User: The target is the HEAT repeat domain-containing protein from Deltaproteobacteria bacterium.
Target sequence: MAEKAKQELGEKLDIRREALIRLLKDPNEEVRQMAASALERLDGMNNLPKIMERYKNGDKQTRLKAIYALGKLGGEEVLPVLIHALENQEEDIRASAIRVLGELKEPSTLPALILRLNDPSITIQTMVAEALGNFRHPNLAGHLIPLLKRGNKYLLIAVLESLGKLNAVSALEEIIKLLEHSEPEVRKTAAKVLGQLQTRE
Starting binder sequence: MSRRERLRRAAERLGEAFLEAGPDSSKLRKVVEAQEEFVREKGGNSPLHKSLRRMAEAHILELDMEKARRIWRELLESI

Backbone model:
């Protein structure tokens, strides 16, 4: 049963692969580039079980490389493993997953990413704040604004920068309060972000 | 218990978790656990995975609970 289903999947991938290979010689460069990208994705899909095995059973460095490979492969198939990695006891594994998920920007991963704003590591909290900024959706500001009161300088700067990326007009009053912060870098970042906010679009 | 029954139960827990959390980000633990259970029971790139994306978009990005509730109903009806 499993072997038959695996073989049928392999045959379907071979048909698509052969069709895409012919497009590598298409006269149009954009068609050639898209065919090459699609072939890279198909090759990555064939390797997905091996990459997941390396993540599950490898040492720390092997698992970090697997997380990176999952991010390069992309697609919805990699998301459950990346979400699971957000709960790993190793900070480096959690950090790698956050970085990859922040680049993928898949909305289904937001509940898990938002939970990491309460990670015991300030480094992880900072990375999640940055990742949420990459989604560029203003309504994420509500999850970031409370972090402005946590007191760590580097977290404050990352949160301010992400509020700028989100065009978080809703944070305006809280950012203004930070213009009187004791740290010059916080005052500078708050001023920069206030100048970036666009209230008419 | 059959796989379809487990999937339906996971989908029910998913909607319940979203409703309990509402806009409260501190209560997202149950949402994450329910999403993981649902993905485990589904096992693929089916239209049901698209429902997870649509629910997160409605619930977290749009802050539109009525839309999230409609997507949940559509998911349950598809199982």
């Amino acid at each position: 049963m499993a072997e038959k289903a695996k073989q049928e999947l392999g045959e379907k991938l071979d048909i698509r692969r052969e069709a895409l290979i012919r497009l590598l010689k298409d006269p149009n460069e954009e068609v050639r580039q898209m065919a090459a990208s699609a072939l890279e994705r198909l090759d990555g899909m064939n390797n997905l079980p091996k990459i997941m095995e390396r993540y599950k059973n490898g040492d720390k460095q092997t698992r970090l490389k697997a997380i990176y490979a999952l991010g390069k492969l992309g697609g919805e198939e990699v998301l459950p493993v990346l979400i699971h990695a957000l709960e790993n006891q190793e900070e480096d594994i959690r950090a790698s997953a956050i970085r990859v998920l922040g680049e993928l920007k898949e909305p289904s991963t937001l509940p898990a990413l938002i939970l990491r704003l309460n990670d015991p590591s300030i480094t992880i909290q900072t990375m999640v704040a940055e990742a949420l900024g990459n989604f560029r959706h203003p309504n994420l500001a509500g999850h970031l604004i409370p972090l402005l009161k946590r007191g760590n300088k580097y977290l404050l700067i990352a949160v301010l920068e992400s509020l700028g990326k989100l065009n978080a007009v809703s944070a305006l009053e809280e950012i203004i309060k930070l213009l009187e912060h004791s740290e010059p870098e916080v005052r500078k970042t708050a001023a920069k972000v206030l100048g970036q906010l666009q209230t008419r679009e | 218990m059959s796989r379809r029954e487990r999937l339906r139960r996971a989908a029910e827990r998913l909607g319940e978790a979203f409703l309990e959390a509402g806009p409260d980000s501190s209560k997202l633990r149950k949402v994450v656990e329910a999403q993981e259970e649902f993905v485990r029971e589904k096992g693929g790139n089916s239209p049901l995975h698209k429902s997870l994306r649509r629910m997160a978009e409605a619930h977290i990005l749009e802050l539109d609970m009525e839309k999230a509730r409609r997507i949940w109903r559509e998911l349950l009806e598809s199982i």
Structures and outcomes alike are computed here, so each result is a predicted change in binding, not a measured one.
Step 1 is L63N, in a loop of the binder. Would this mutation tighten or loosen the grip on the target?

Reply: Tighten it, by the prediction. Binder L63 rests against target N139, while N63 only grazes it, so the gain doesn't come from more contact at this position. A polar side chain may simply suit a loop beside a polar asparagine better than a greasy one does. Elsewhere in the model, binder K42 forms a salt bridge with target E76, S46 hydrogen-bonds to E76, and L52 touches S108. N63 joins the template.

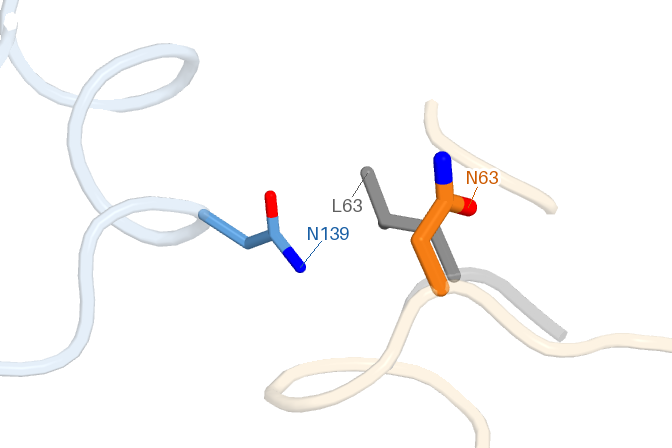
L63N in the binder loop, with the old side chain in gray, the new one in orange and target residue N139 in blue. Here and below, any dashes link polar atoms that lie close in one sampled model; the description keeps to bonds found in a majority of the models.

User: Step 2 is N63G, which strips that loop position of its side chain. With this variant, does the binder become less sticky toward the target?

Reply: Yes, less sticky is the prediction. Both N63 and G63 make only slight contact with target N139, so the local contacts hardly separate them. Binder L28, in helix 2, loses its contact with target P111, though that is some distance from the mutation. One possible reason is that glycine gives up the polar group asparagine offers. The template keeps N63.

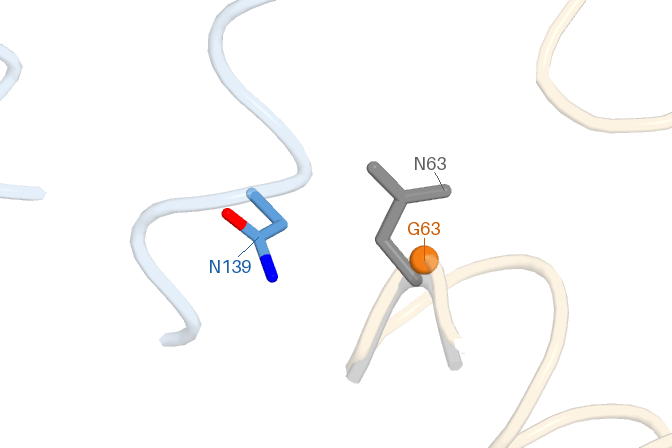
N63G in the binder loop, beside target residue N139.

User: Step 3 is F18Y, in helix 1. It keeps the aromatic ring and adds a hydroxyl. Is it likely to hurt the interaction with the target?

Reply: No, it is predicted to help. F18 lies against target P111, and Y18 does the same, so the ring keeps its nonpolar partner. The listed contacts show no new partner for the hydroxyl, and binder L52 even loses its touch on target S108. The reason for the gain therefore stays open. Y18 joins N63 in the template.

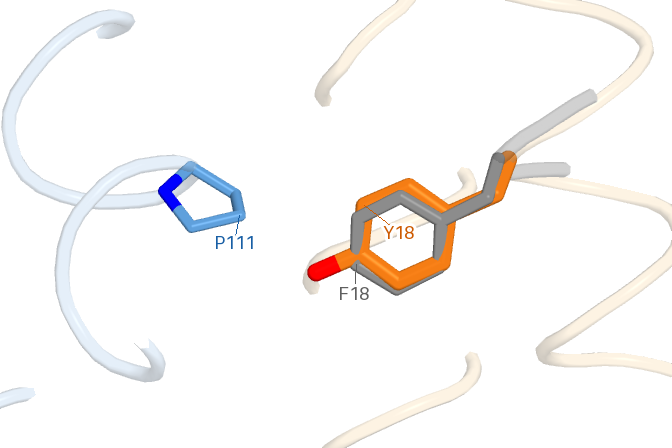
F18Y in binder helix 1, facing target residue P111.

User: Step 4 is N63G again, now on the template that carries Y18. Would it tighten or loosen the grip on the target?

Reply: Loosen it, most likely. As before, the asparagine and the glycine each just brush target N139. This time binder I60 picks up a contact with target I114, yet the variant still ranks below the template. The same inference fits: the loop may miss asparagine's polar side chain, although no contact proves it. N63 stays.

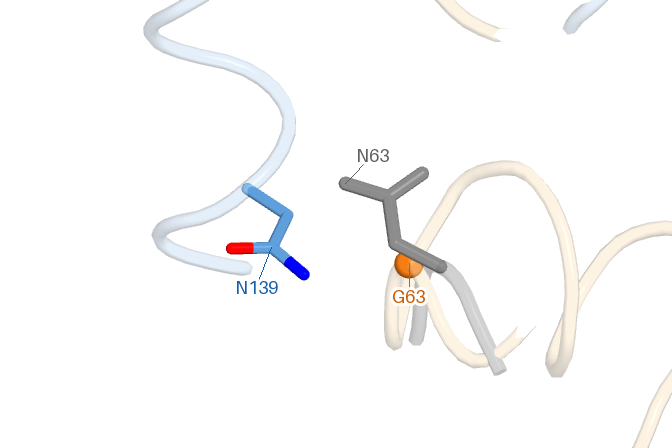
N63G on the template with Y18, beside target residue N139.

User: Step 5 is S51A, in helix 3, trading a small polar side chain for a small nonpolar one. Does the binder become less sticky toward the target?

Reply: No, the model expects it to be about equally sticky. Neither S51 nor A51 has a steady contact with the target, so the hydroxyl that is lost was not serving the interface. That probably explains the lack of effect. The template stays as it was, with S51.

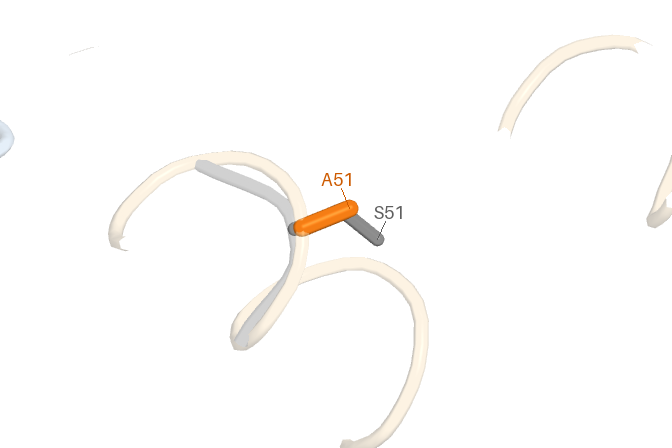
S51A in binder helix 3, with no target residue close enough to be drawn.

User: Step 6 is L61W, also in helix 3, where a much larger aromatic side chain replaces leucine. Is it likely to hurt the interaction?

Reply: Yes, and the predicted harm is large. L61 sits among target P107, L110, H137 and L140, and its backbone hydrogen-bonds to N139. W61 keeps that backbone bond, still touches P107, L110 and H137, and adds a hydrogen bond to H137, but it loses L140. Binder H49 also gains a hydrogen bond to target E106. These extra polar contacts don't rescue the design, perhaps because tryptophan is too bulky for a space that leucine fills. L61 stays.

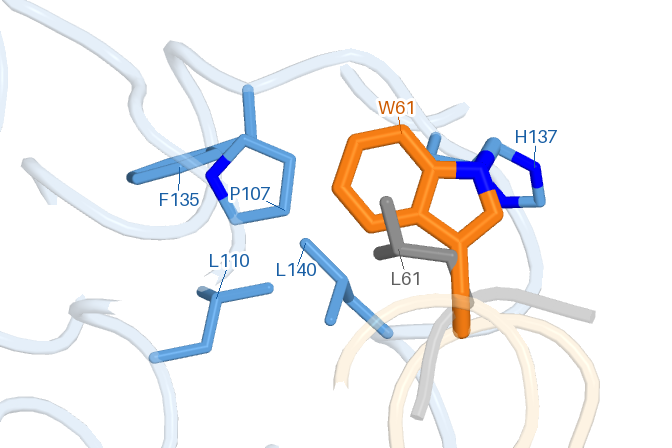
L61W in binder helix 3, with target residues P107, L110, F135, H137 and L140.

User: Step 7 is E62D, next door in helix 3. The negative charge stays and the side chain gets shorter. Would it tighten or loosen the grip?

Reply: Neither, likely. E62 makes only marginal contact with target N139, and D62 is just as marginal against H137 and N139. Binder I60 gains a contact with target I114, without a clear benefit in the prediction. A side chain that does so little at the interface probably has little to lose by shortening. E62 remains in the template.

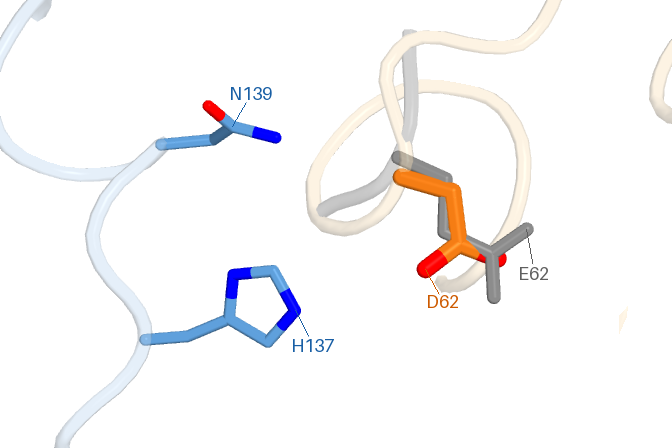
E62D in binder helix 3, near target residues H137 and N139.

User: Step 8 is E62T, which removes the charge altogether. With this variant, does the binder become less sticky?

Reply: No, about equally sticky, according to the prediction. T62 skims N139 on the target much as E62 does, and no other contact changes. Together with E62D, this suggests that neither the length nor the charge of this side chain matters much here. The template still has E62.

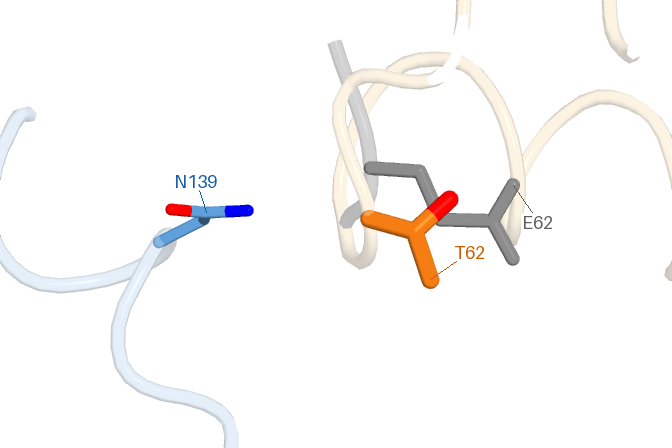
E62T in binder helix 3, near target residue N139.

User: Step 9 is I60L, in helix 3, a swap between two greasy side chains of the same size but different shape. Is it likely to hurt the interaction with the target?

Reply: No, the interaction probably stays about the same. I60 and L60 both lie against target L110 and P111. Binder L28 loses its contact with P111, but the ranking barely responds. The likely reason is that either side chain supplies a similar nonpolar surface. I60 is kept.

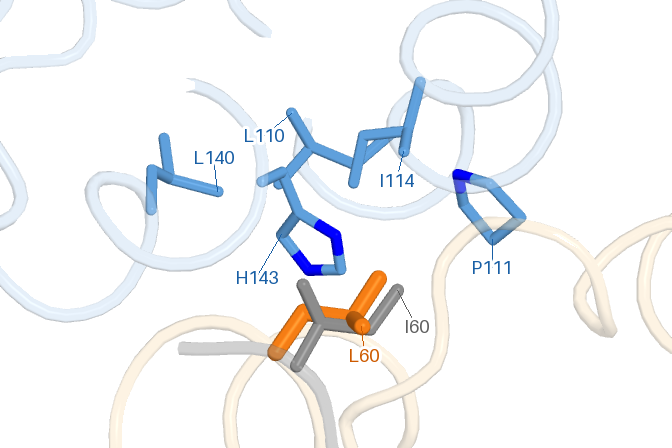
I60L in binder helix 3, with target residues L110, P111, I114, L140 and H143.

User: Step 10 is L28V, in helix 2, which trims a greasy side chain. Would it tighten or loosen the grip on the target?

Reply: Loosen it, and by a large margin in the prediction. L28 touches target P111, I114 and L115, while V28 reaches only I114. The shorter side chain probably leaves part of that nonpolar patch uncovered. Other contacts go too: binder Y18 comes off P111, and R29 loses its salt bridge with target E87, while binder E36 now lies near E87, like charge to like charge. A new contact between I60 and I114 doesn't make up for it. L28 stays.

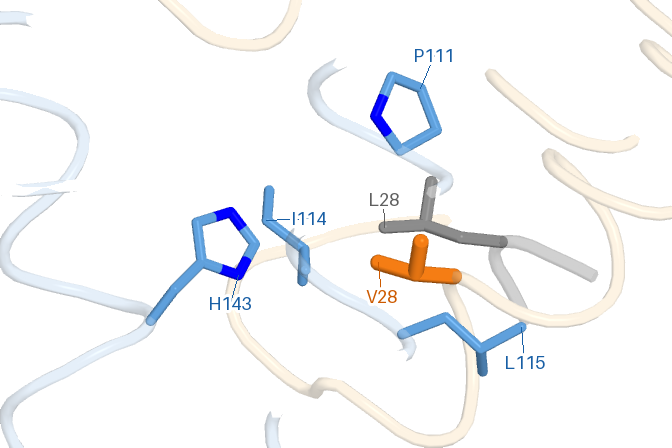
L28V in binder helix 2, with target residues P111, I114, L115 and H143.

User: Step 11 is V32L, one helical turn further along helix 2. This time the greasy side chain grows. Does the binder become less sticky toward the target?

Reply: No, the predicted stickiness is about the same. V32 touches target P111, A112 and L115, and L32 holds on to A112 and L115 but not P111. Binder Y18 loses P111 as well. Leucine is still nonpolar, which may be why the position tolerates it, but its extra size brings no visible gain. V32 stays in the template.

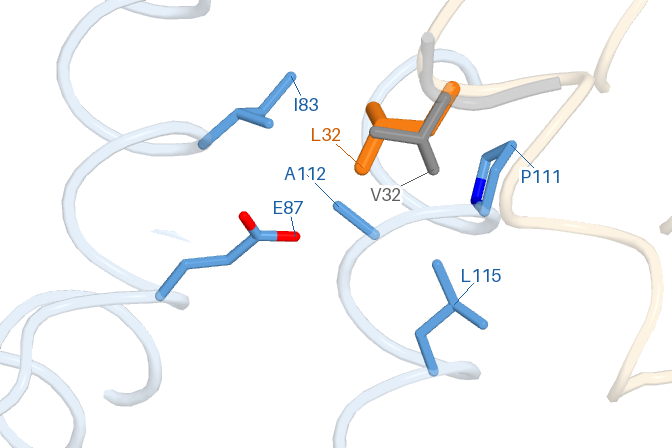
V32L in binder helix 2, with target residues I83, E87, P111, A112 and L115.

User: Step 12 makes two mutations at once, P23G + N63G, both in loops. Is the pair likely to hurt the interaction with the target?

Reply: Yes, it likely hurts it badly. The contacts don't explain why: P23 and G23 both make faint contact with target H143, and N63 and G63 do the same with N139. N63G alone is already predicted to weaken binding, so it may well contribute, but P23G has not been tested by itself and its share is unknown. Glycine is flexible, and two in loops could loosen the binder's own fold. The template keeps both P23 and N63.

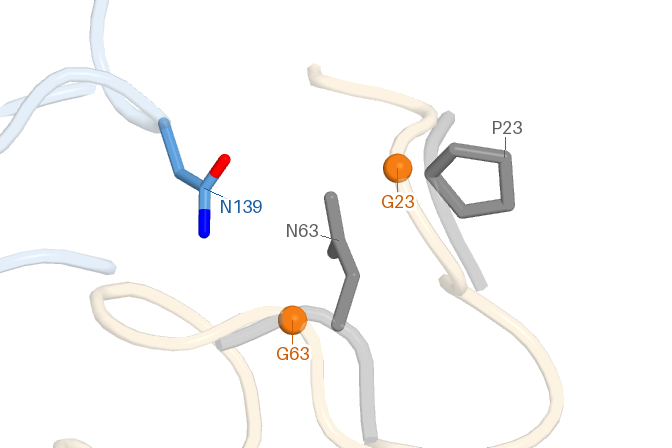
P23G + N63G in the binder loops, with target residue N139.

User: Step 13 is Q35Y + H49Y, putting tyrosines in helix 2 and helix 3. Would the pair tighten or loosen the grip?

Reply: Loosen it, in the model. Q35 hydrogen-bonds to the backbone of target S108, and Y35 gives that up to lie against I83. H49 both touches and hydrogen-bonds to target E76, and Y49 keeps only the touch. Losing two polar contacts is a plausible reason, but the mutations come together, so neither can be blamed alone. Q35 and H49 stay.

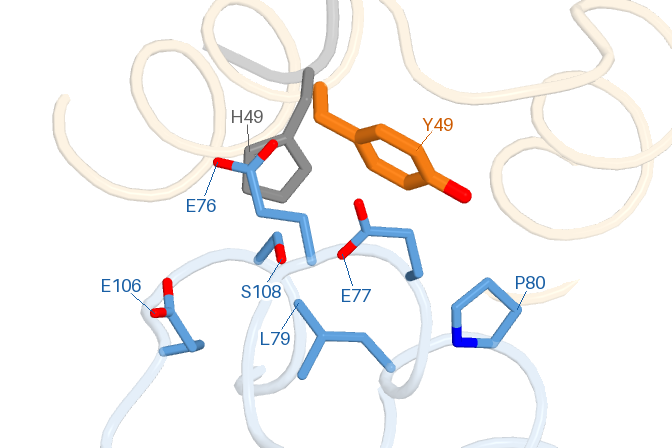
The H49Y half of Q35Y + H49Y, with target residues E76, E77, L79, P80, E106 and S108.

User: Step 14 is R53Y, in helix 3, replacing a long, positively charged side chain with an aromatic one. Does the binder become less sticky toward the target?

Reply: Yes, much less sticky, by the prediction. R53 lies along target E106 and P107, whereas Y53 keeps only P107. Binder E57 also loses its contact with P107. Arginine's positive charge suits the negative E106, and tyrosine has no charge to offer, which probably accounts for at least part of the loss. R53 stays.

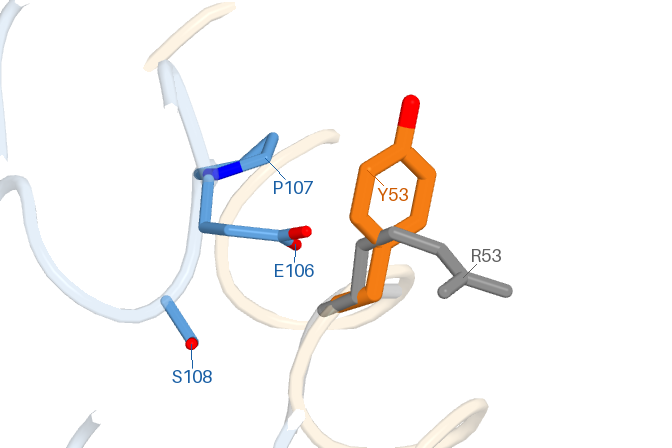
R53Y in binder helix 3, with target residues E106, P107 and S108.

User: Step 15 is P23G + A68F, one mutation in the loop before helix 2 and one in helix 4. Is the pair likely to hurt the interaction with the target?

Reply: No, it should actually help, the model predicts. G23 touches target H143 as faintly as P23 does, and neither A68 nor F68 has a steady target contact. The visible change is at binder S25, which gains a hydrogen bond to H143. Any benefit from F68 would have to be indirect, perhaps within the binder itself. The two mutations aren't separated, so neither earns the credit. Both G23 and F68 join Y18 and N63 in the template.

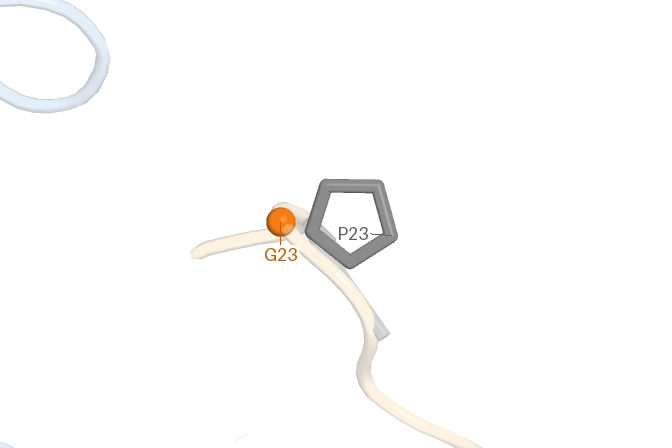
The P23G half of P23G + A68F, with no target residue close enough to be drawn.

User: Step 16 is L61W once more, now on the template with G23 and F68. Would it tighten or loosen the grip on the target?

Reply: Loosen it, again by a large predicted margin. W61 still touches target P107, L110 and H137, and its backbone hydrogen-bonds to both H137 and N139, but the contact with L140 is gone. As before, the inference is that tryptophan's bulk suits this spot poorly. L61 stays.

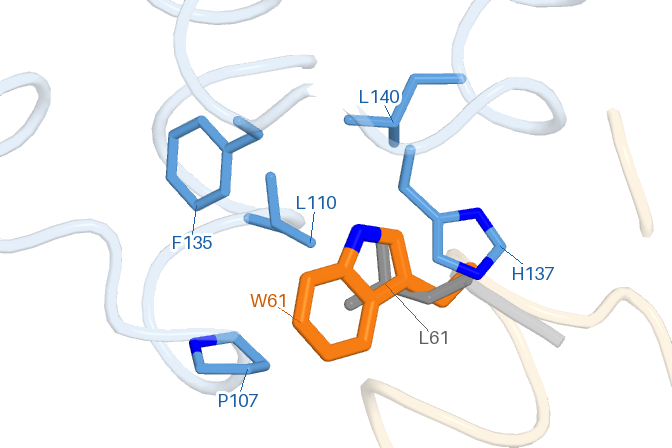
L61W on the template with G23 and F68, with target residues P107, L110, F135, H137 and L140.

User: Which design ends up best, and how does it compare with the start?

Reply: The best is the template from step 15, carrying F18Y, P23G, L63N and A68F. It is predicted to bind far better than the starting design, though whether it really binds is unknown.
Final binder sequence: MSRRERLRRAAERLGEAYLEAGGDSSKLRKVVEAQEEFVREKGGNSPLHKSLRRMAEAHILENDMEKFRRIWRELLESI

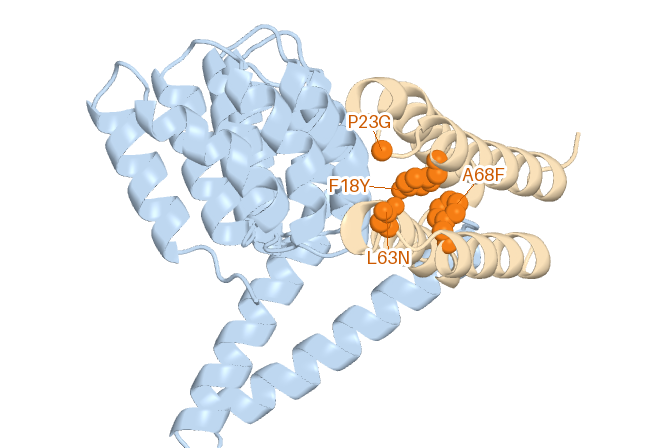
The whole final complex, with the target in pale blue, the binder in pale orange and the side chains that differ from the start as orange spheres.

User: So what does this target want from a binder?

Reply: The predictions favor a greasy strip flanked by well-placed polar groups. In helix 2, L28, V31 and V32 cover target P111 and its neighbors. Position 28 wants leucine's full size, while 32 accepts valine or leucine. In helix 3, I60 can be isoleucine or leucine, but L61 should stay leucine, since tryptophan fails there on both templates. At position 18, an aromatic ring against P111 works, with tyrosine favored over phenylalanine.

Around that strip, charge and polarity count. Keep R53 beside target E106, and R29, whose salt bridge with E87 disappears in the poorly ranked L28V model. Q35 and H49 are best left alone, although their tyrosine mutations were only tried together. At 63, asparagine is favored over both leucine and glycine. Positions 51 and 62 look free to vary. P23G + A68F is favored as a pair, with each one's share unresolved.

What to avoid, then, is trimming L28, crowding L61, removing the charge at R53 or putting glycine at 63.